# Side-chain requirements for an antibody Fv against a DUF1059 protein

The target is a DUF1059 domain-containing protein from Bradyrhizobium.

Target sequence: MPSFDVRFIKTVCDDTGHEHRACQAAFKVDAVSLSSAAQLAEADFCRQKGVRDWTIFADSMELRTPPALPSAWGG

Starting Fv, numbered sequentially along each chain: VH: QVQLVQSGAEVKKPGSSVKVSCKASGGSLSSYGYSWVRQAPGQGLEWMGGINTKFGTTNYAQKFQGRVTITADESTSTAYMELSSLRSEDTAVYYCARSNVVLESGVGPFYVWGQGTLVTVSS VL: AIRMTQSPSSVSASVGDRVTITCRASQGIGIALAWYQQKPGRAPKLLISTASLLRSGVPSRFSGGGSGRGFTLTISSLQLEDFATYYCQQVYDDETTFGQGTKVEIK

A model of the two together, with the target as the first chain:
């Protein structure tokens, strides 16, 4: 079963007016595809937060296949 | 409030091309995935393709491969869709749509939609 | 591409009725399904993601269910503002596709 990296991101403004991307949650999801991983991650995030709409706590969700070596997320 | 504002209606002759713009407010283009969905009069929704600048991926529906080009300009927060070799069957409302789910490959659900752009192809 | 087939194509109903719309996929798509509402002259609006997760601001009379190849959208007590066309969408593979739509009309 492939594994995928998932990040839940919220864009926030600092006190100088510049936008920054703050990671709200990051984890790995085992799934058959990126799309399946996204759906599982949405459901799990909603369950952990006690909501039905994940966009209450995050602006975007980013999913990728992990690199062979650890790397920093872009953003 | 996030908005996707599209360029105005166009009337085109068969064989020509059309380029529709979609300007995003709120956040950078790299935070989201953008797609184009069209709807012919009285018909359903048809996905044409999408782009995300976060992973640098562009995907097209097989039906439109070779006729559609989707691009983005991060400096103006604007996505574009160009459809070439227009036919009367291409008469439709063209929507841009945004997904908050950004995949290295594939497309998530569309959380925000533009107002639509009517493209009429007639002699 | 994965074909999404909705039924019925249209339904005539009254305020207060329970309405169920089905969506079937040509192959298994897990829970990678969304539902949209569209009113004439308007852009579609996302109601449900992940087969069953209701968007904030969508009334609780809407619910979704199913997995694999069969999915439902249910409106438990139809209101005047619910007369619209409803679309399902699979987001399972790289070429996302919509069902053909179900029009809910006033009786």

All structures and changes in binding described here are computed predictions, and none has been measured.

## The CDR-H3 backbone and CDR-L2

The first design combines heavy-chain E104->M + light-chain L54->Q. In the starting Fv, which serves as the initial template, E104 pairs its backbone with target L63, rests against R64 and hydrogen-bonds to the backbone of T65, while L54 only grazes target R52 and D53. With both substitutions included, the binder is predicted to underperform the template by a wide margin. No reliable bound arrangement emerges. Losing the glutamate's hydrogen bond is a plausible cause, but the two effects cannot be separated.

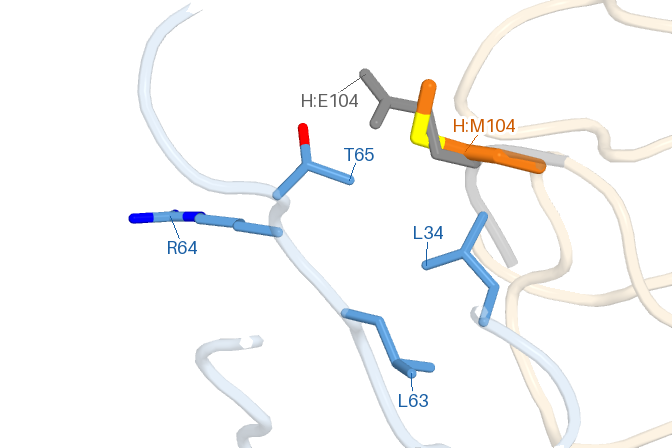
Heavy-chain E104->M, with the old side chain in gray, the new one in orange and target L34, L63, R64 and T65 in blue. Only one of the repeated predictions is pictured each time, with dashes for its possible hydrogen bonds; only those that persist from model to model count as bonds in the text.

Light-chain L54->M + R55->E alters the same leucine and the adjacent arginine, which forms a salt bridge with target D53 and a hydrogen bond with T55. There is reason to expect that the pair makes binding much weaker. The new contacts are uncertain, although a carboxylate near target D53 and E42 would probably turn attraction into repulsion.

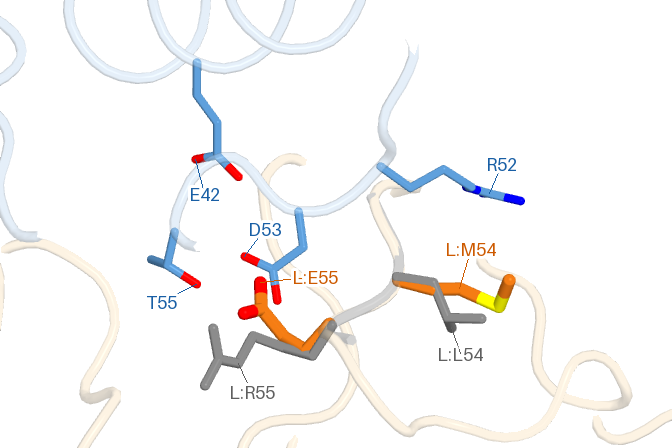
Light-chain L54->M + R55->E, superimposed on the template's pose, with target E42, R52, D53 and T55.

## The heavy chain around target W54 and S60 to L63

In heavy-chain S28->N + Y111->R, the original serine lies at the fringe of target E19, whereas the tyrosine hydrogen-bonds to target W54 and lies against both W54 and T55. Modeling suggests that the binder loses affinity upon this change. The Fv cannot be placed with confidence. Removal of the aromatic ring seems the likelier cause, though neither substitution is tested alone.

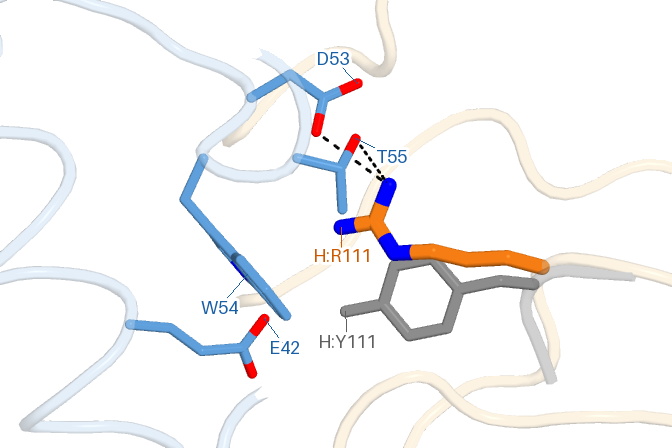
Heavy-chain Y111->R beside target E42, D53, W54 and T55.

Heavy-chain Y32->L replaces a CDR-H1 ring that rests on target S60. Carrying this substitution, the modeled complex appears less stable than that of the template. Leucine scarcely reaches S60, suggesting that the longer, flatter tyrosine covers this strand better.

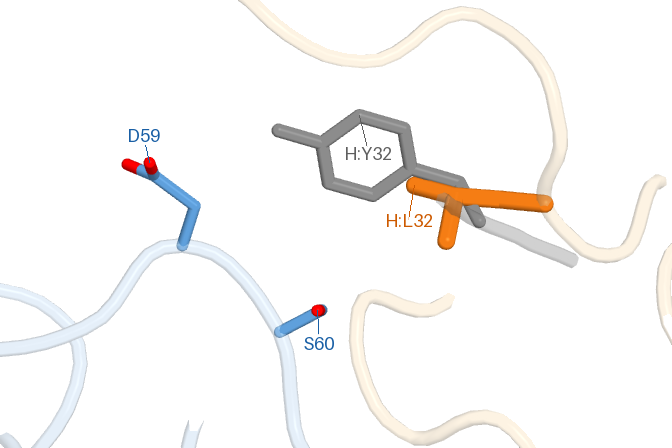
Heavy-chain Y32->L beside target D59 and S60.

Heavy-chain V102->Y changes a CDR-H3 residue that touches target E62 and shares backbone hydrogen bonds with M61 and L63, as neighboring strands do in a sheet. If the binder undergoes this substitution, its complex is expected to form far less readily. No dependable pose is found. Strand pairing holds backbones close together and may leave too little room for a ring in place of the compact valine.

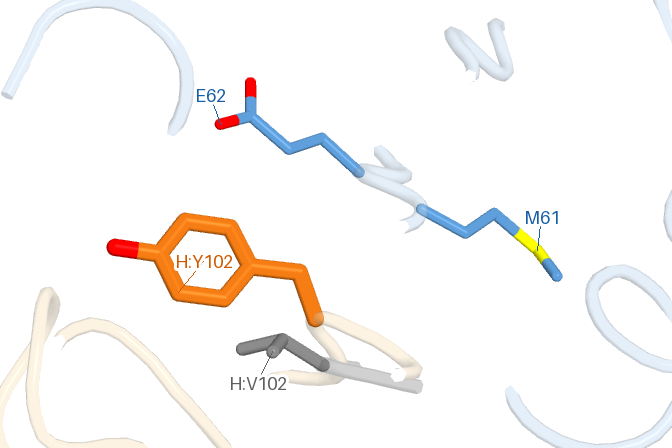
Heavy-chain V102->Y beside target M61 and E62.

## The acidic patch and the surface around target L63

Light-chain R55->K exchanges the arginine that engages target D53 and T55 for another cation. As long as lysine is included, the binder is predicted to outbind the starting Fv, and this design becomes the template. K55 stays against target D53 and forms a salt bridge with E42. Its flexible chain and compact charge may fit more easily between these acidic residues.

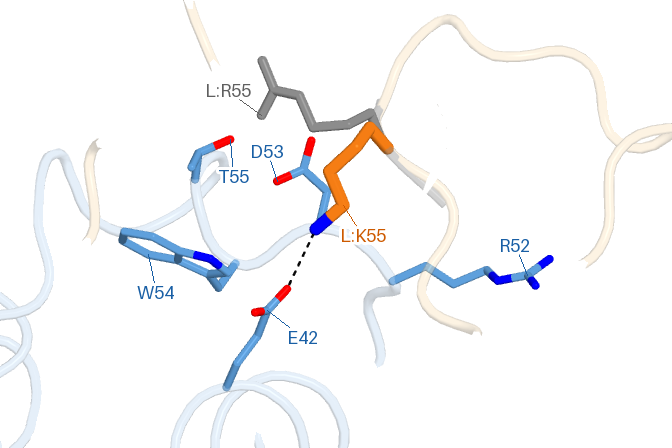
Light-chain R55->K among target E42, R52, D53, W54 and T55.

Heavy-chain F55->L + S105->V alters a CDR-H2 phenylalanine lying across target L63 and R64, together with a serine in marginal contact with target L34. The pair can be expected to make binding much weaker. The bound geometry is unresolved, so lost aromatic packing and crowding by the new valine both remain possible explanations.

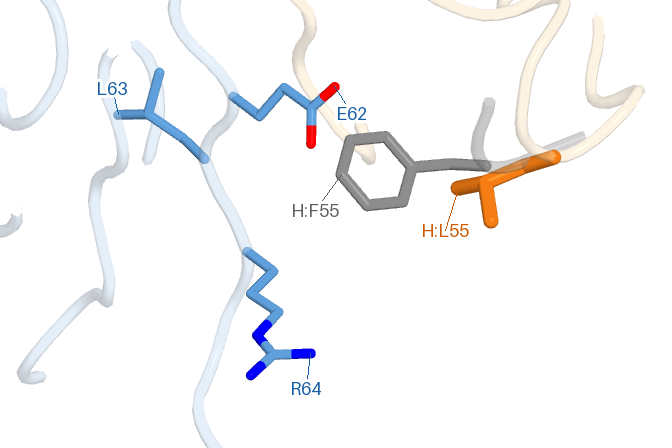
Heavy-chain F55->L beside target E62, L63 and R64.

Heavy-chain L103->V shortens a CDR-H3 side chain that presses against target L63. Modeling suggests a large loss of affinity and yields no trustworthy placement. Because both residues are hydrophobic, the position probably depends on the reach and shape of leucine.

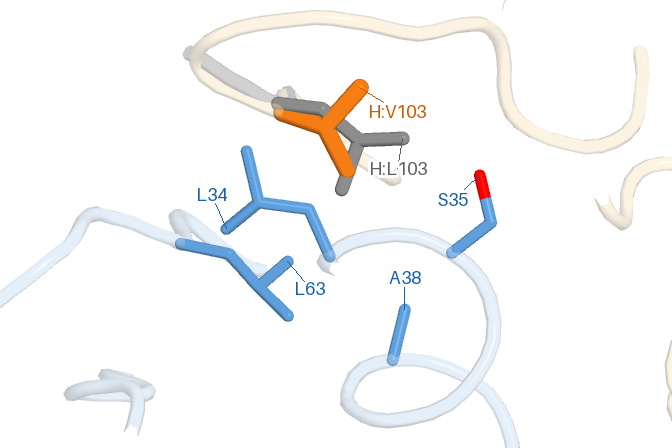
Heavy-chain L103->V beside target L34, S35, A38 and L63.

## The light chain along the target helix

The next design introduces light-chain G30->D + I31->H + L53->Y. In the template, G30 has no persistent partner, I31 leans on target Q39, and L53 touches target E42 and C46. With these substitutions, the computed complex appears more stable, and all three are carried forward. D30 hydrogen-bonds to target S36, the H31 backbone bonds to Q39, and Y53 spreads over target E42, A43, C46 and R52. Meanwhile, light-chain A32 and T50 give up packing and a hydrogen bond, respectively, with target Q39, and light-chain L54 loses its packing with R52. The new polar contacts and broader ring presumably outweigh these losses, although this design alone cannot apportion the gain.

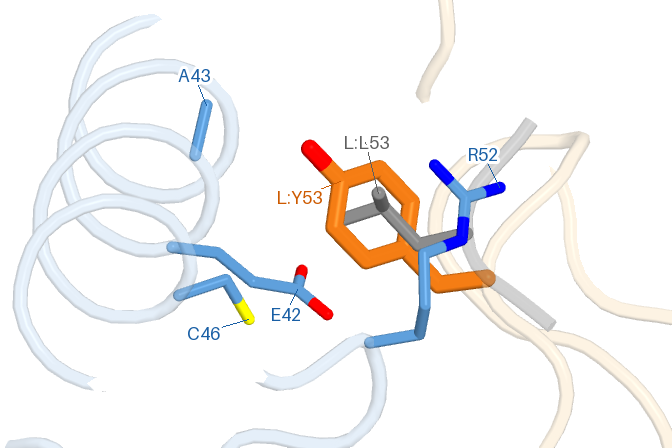
Light-chain L53->Y beside target E42, A43, C46 and R52.

Light-chain H31->S + S49->Q changes the histidine whose backbone bonds to target Q39 and a framework serine that bonds to target E42. If the binder undergoes both, its complex is predicted to form more readily, and this design becomes the template. S31 preserves the backbone bond, while Q49 hydrogen-bonds to target D53 and W54. Heavy-chain L103 also gains contact with target L34, and light-chain S56 with target I56. The longer amide may seat the Fv more snugly, but the smaller residue at position 31 could contribute too.

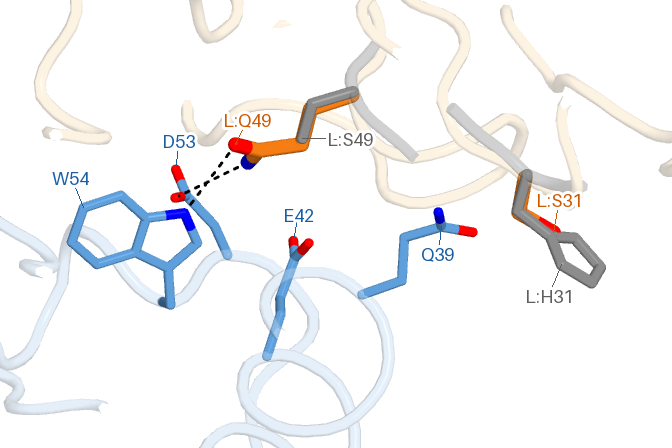
Light-chain H31->S + S49->Q with target Q39, E42, D53 and W54.

Light-chain Y53->L restores the original leucine where tyrosine now covers target E42, C46 and R52. With this reversion included, the binder is expected to fall far short of the template. Leucine only brushes those residues. The heavy chain also loses the hydrogen bonds from its S31 to target R21 and its Y111 to target W54, along with packing between its L103 and target L34, although its V102 gains contact with E62. The ring therefore seems to help position the whole Fv.

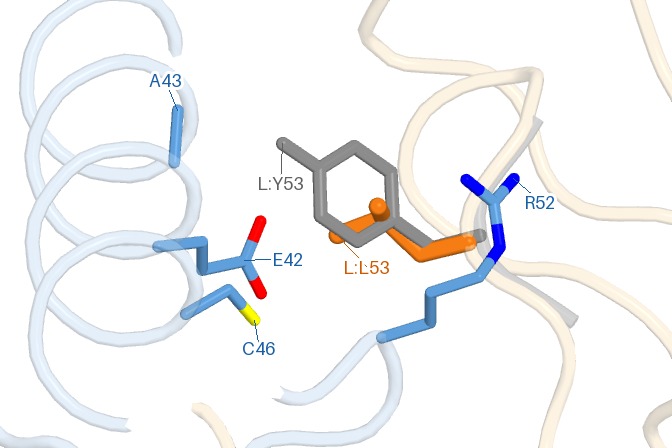
Light-chain Y53->L beside target E42, A43, C46 and R52.

## CDR-L2 and the target loop at R52 and D53

Light-chain Q49->S + S56->L + Y92->L spans the framework and two loops. Q49 bonds to target D53 and W54, S56 touches target D53 and I56 and bonds to D53 through its backbone, and Y92 skims target S35 and S36. There is reason to expect weaker binding from this combination. S49 returns to target E42, L56 keeps only the backbone bond, and L92 remains peripheral. Light-chain K55 trades its bond to target T55 for a salt bridge with E42, light-chain Y53 gains target A43, and light-chain S52 loses its bond to target R52. Contacts thus move from the loop region toward the helix, apparently a poor exchange.

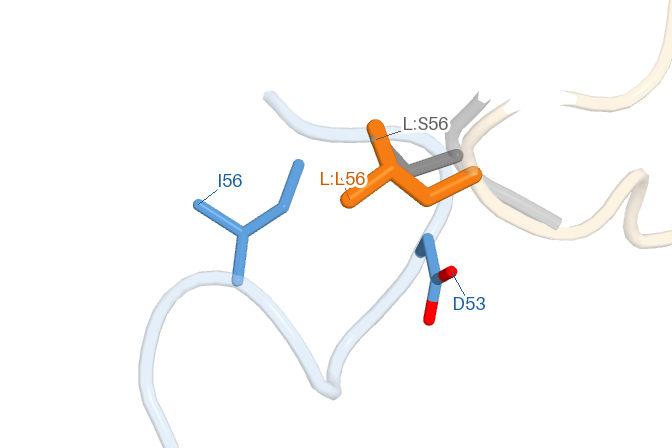
Light-chain S56->L, one of the design's three substitutions, beside target D53 and I56.

Light-chain Q49->S + Y53->L removes both the amide bonded to target D53 and W54 and the ring over target E42, C46 and R52. Modeling suggests that the binder loses affinity. S49 bonds to E42 and L53 packs against it, while light-chain K55 again exchanges T55 for E42. Light-chain A32 regains target Q39, and light-chain S56 adds a bond to D53. The penalty is milder than for Y53->L alone, which suggests that the value of glutamine at 49 depends on tyrosine at 53.

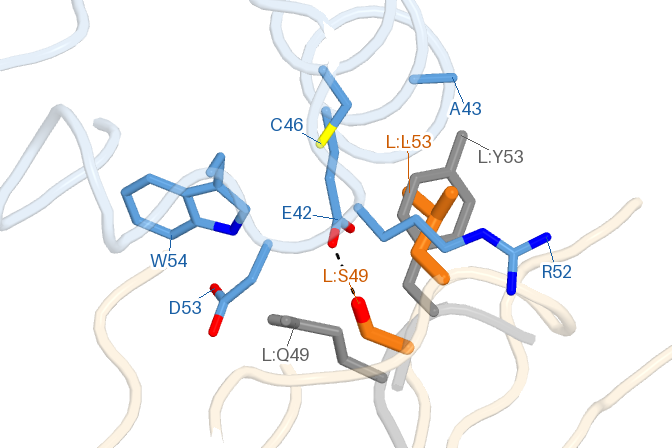
Light-chain Q49->S + Y53->L with target E42, A43, C46, R52, D53 and W54.

Heavy-chain G27->Y + light-chain S52->G alters a glycine at the edge of target E19 and a serine whose backbone bonds to target R52. Carrying both, the predicted complex appears less stable than that of the template. Y27 reaches target T11, and heavy-chain V102 and light-chain Y53 add packing with target E62 and A43, respectively. However, G52 loses the bond to R52, and light-chain Q49 loses its bond to target W54. Glycine may loosen CDR-L2, though a cost from the new tyrosine cannot be excluded.

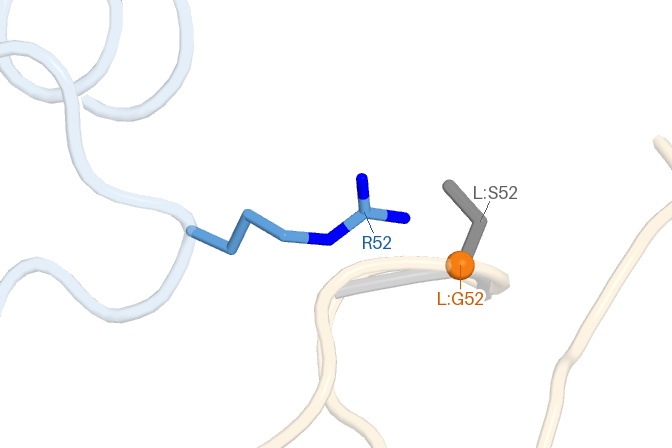
Light-chain S52->G beside target R52.

Light-chain S56->L, now on its own, replaces the serine lying against target D53 and I56. If the binder undergoes this substitution, its complex is expected to form less readily. Leucine retains the backbone bond and the packing, so its own contacts do not explain the result. Light-chain Q49 does lose its bond to target D53, which may indicate an indirect effect of the added bulk.

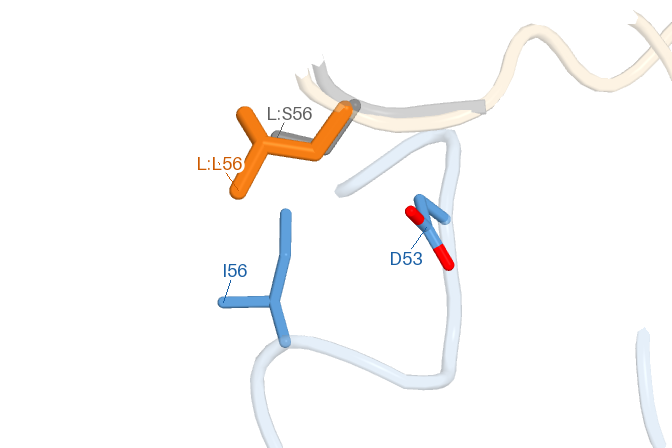
Light-chain S56->L alone, beside target D53 and I56.

## CDR-H2 and the charged strand surface

Heavy-chain K54->E reverses the charge of a lysine that forms a salt bridge with target E62 but also sits near target R7 and R21. As long as glutamate is included, the binder is predicted to underperform the template greatly. No convincing pose is obtained. Pairing with E62 probably matters more than relieving repulsion from the arginines.

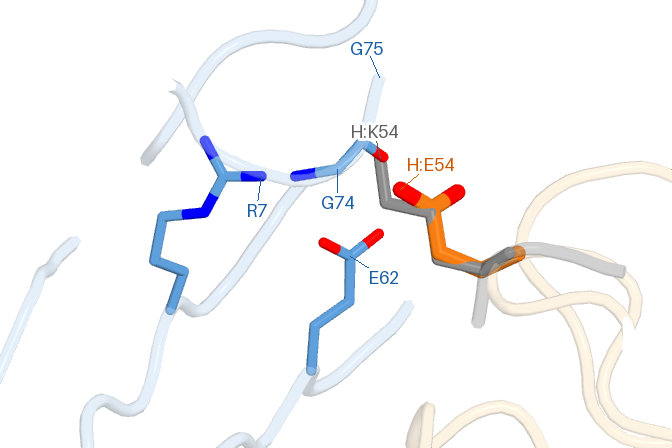
Heavy-chain K54->E, superimposed on the template's pose, with target R7, E62, G74 and G75.

## The interface as a whole

The best design overall carries light-chain G30->D + I31->S + S49->Q + L53->Y + R55->K, with the heavy chain unchanged. It is predicted to bind far better than the starting Fv, and its interface is modeled with moderate confidence.

Final sequence: VH: QVQLVQSGAEVKKPGSSVKVSCKASGGSLSSYGYSWVRQAPGQGLEWMGGINTKFGTTNYAQKFQGRVTITADESTSTAYMELSSLRSEDTAVYYCARSNVVLESGVGPFYVWGQGTLVTVSS VL: AIRMTQSPSSVSASVGDRVTITCRASQGIDSALAWYQQKPGRAPKLLIQTASYLKSGVPSRFSGGGSGRGFTLTISSLQLEDFATYYCQQVYDDETTFGQGTKVEIK

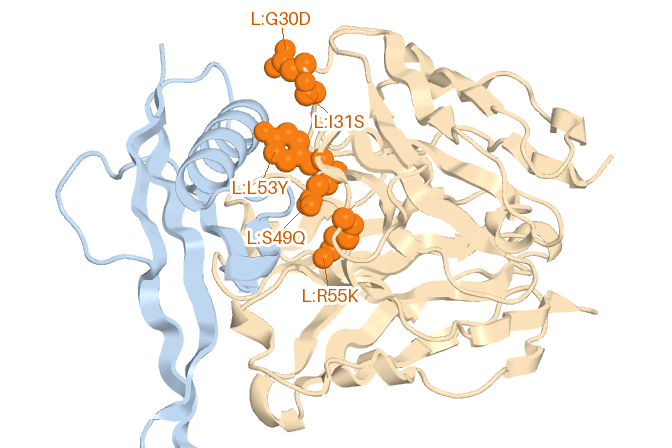
The final complex, with the target in pale blue, the binder in pale orange and side chains that differ from the start as orange spheres.

On the heavy chain, the predictions favor a CDR-H3 whose backbone pairs with target M61 and L63, with compact valine at 102 and the reach of leucine at 103. They also favor tyrosine at 32 and a positive charge at 54, facing target E62. Heavy-chain F55, E104 and Y111 appear worth preserving, although that evidence comes from paired substitutions.

On the light chain, they favor a broad aromatic ring at 53 spanning the target's helix and loop, lysine at 55 near target E42 and D53, and a small serine at 56. Glutamine at 49 alongside that ring, aspartate at 30, and serines at 31 and 52 have support only in combination. The predictions argue against acidic residues facing the target's carboxylates, added bulk at heavy-chain 102 or light-chain 56, and smaller side chains at heavy-chain 32 and 103 or light-chain 53.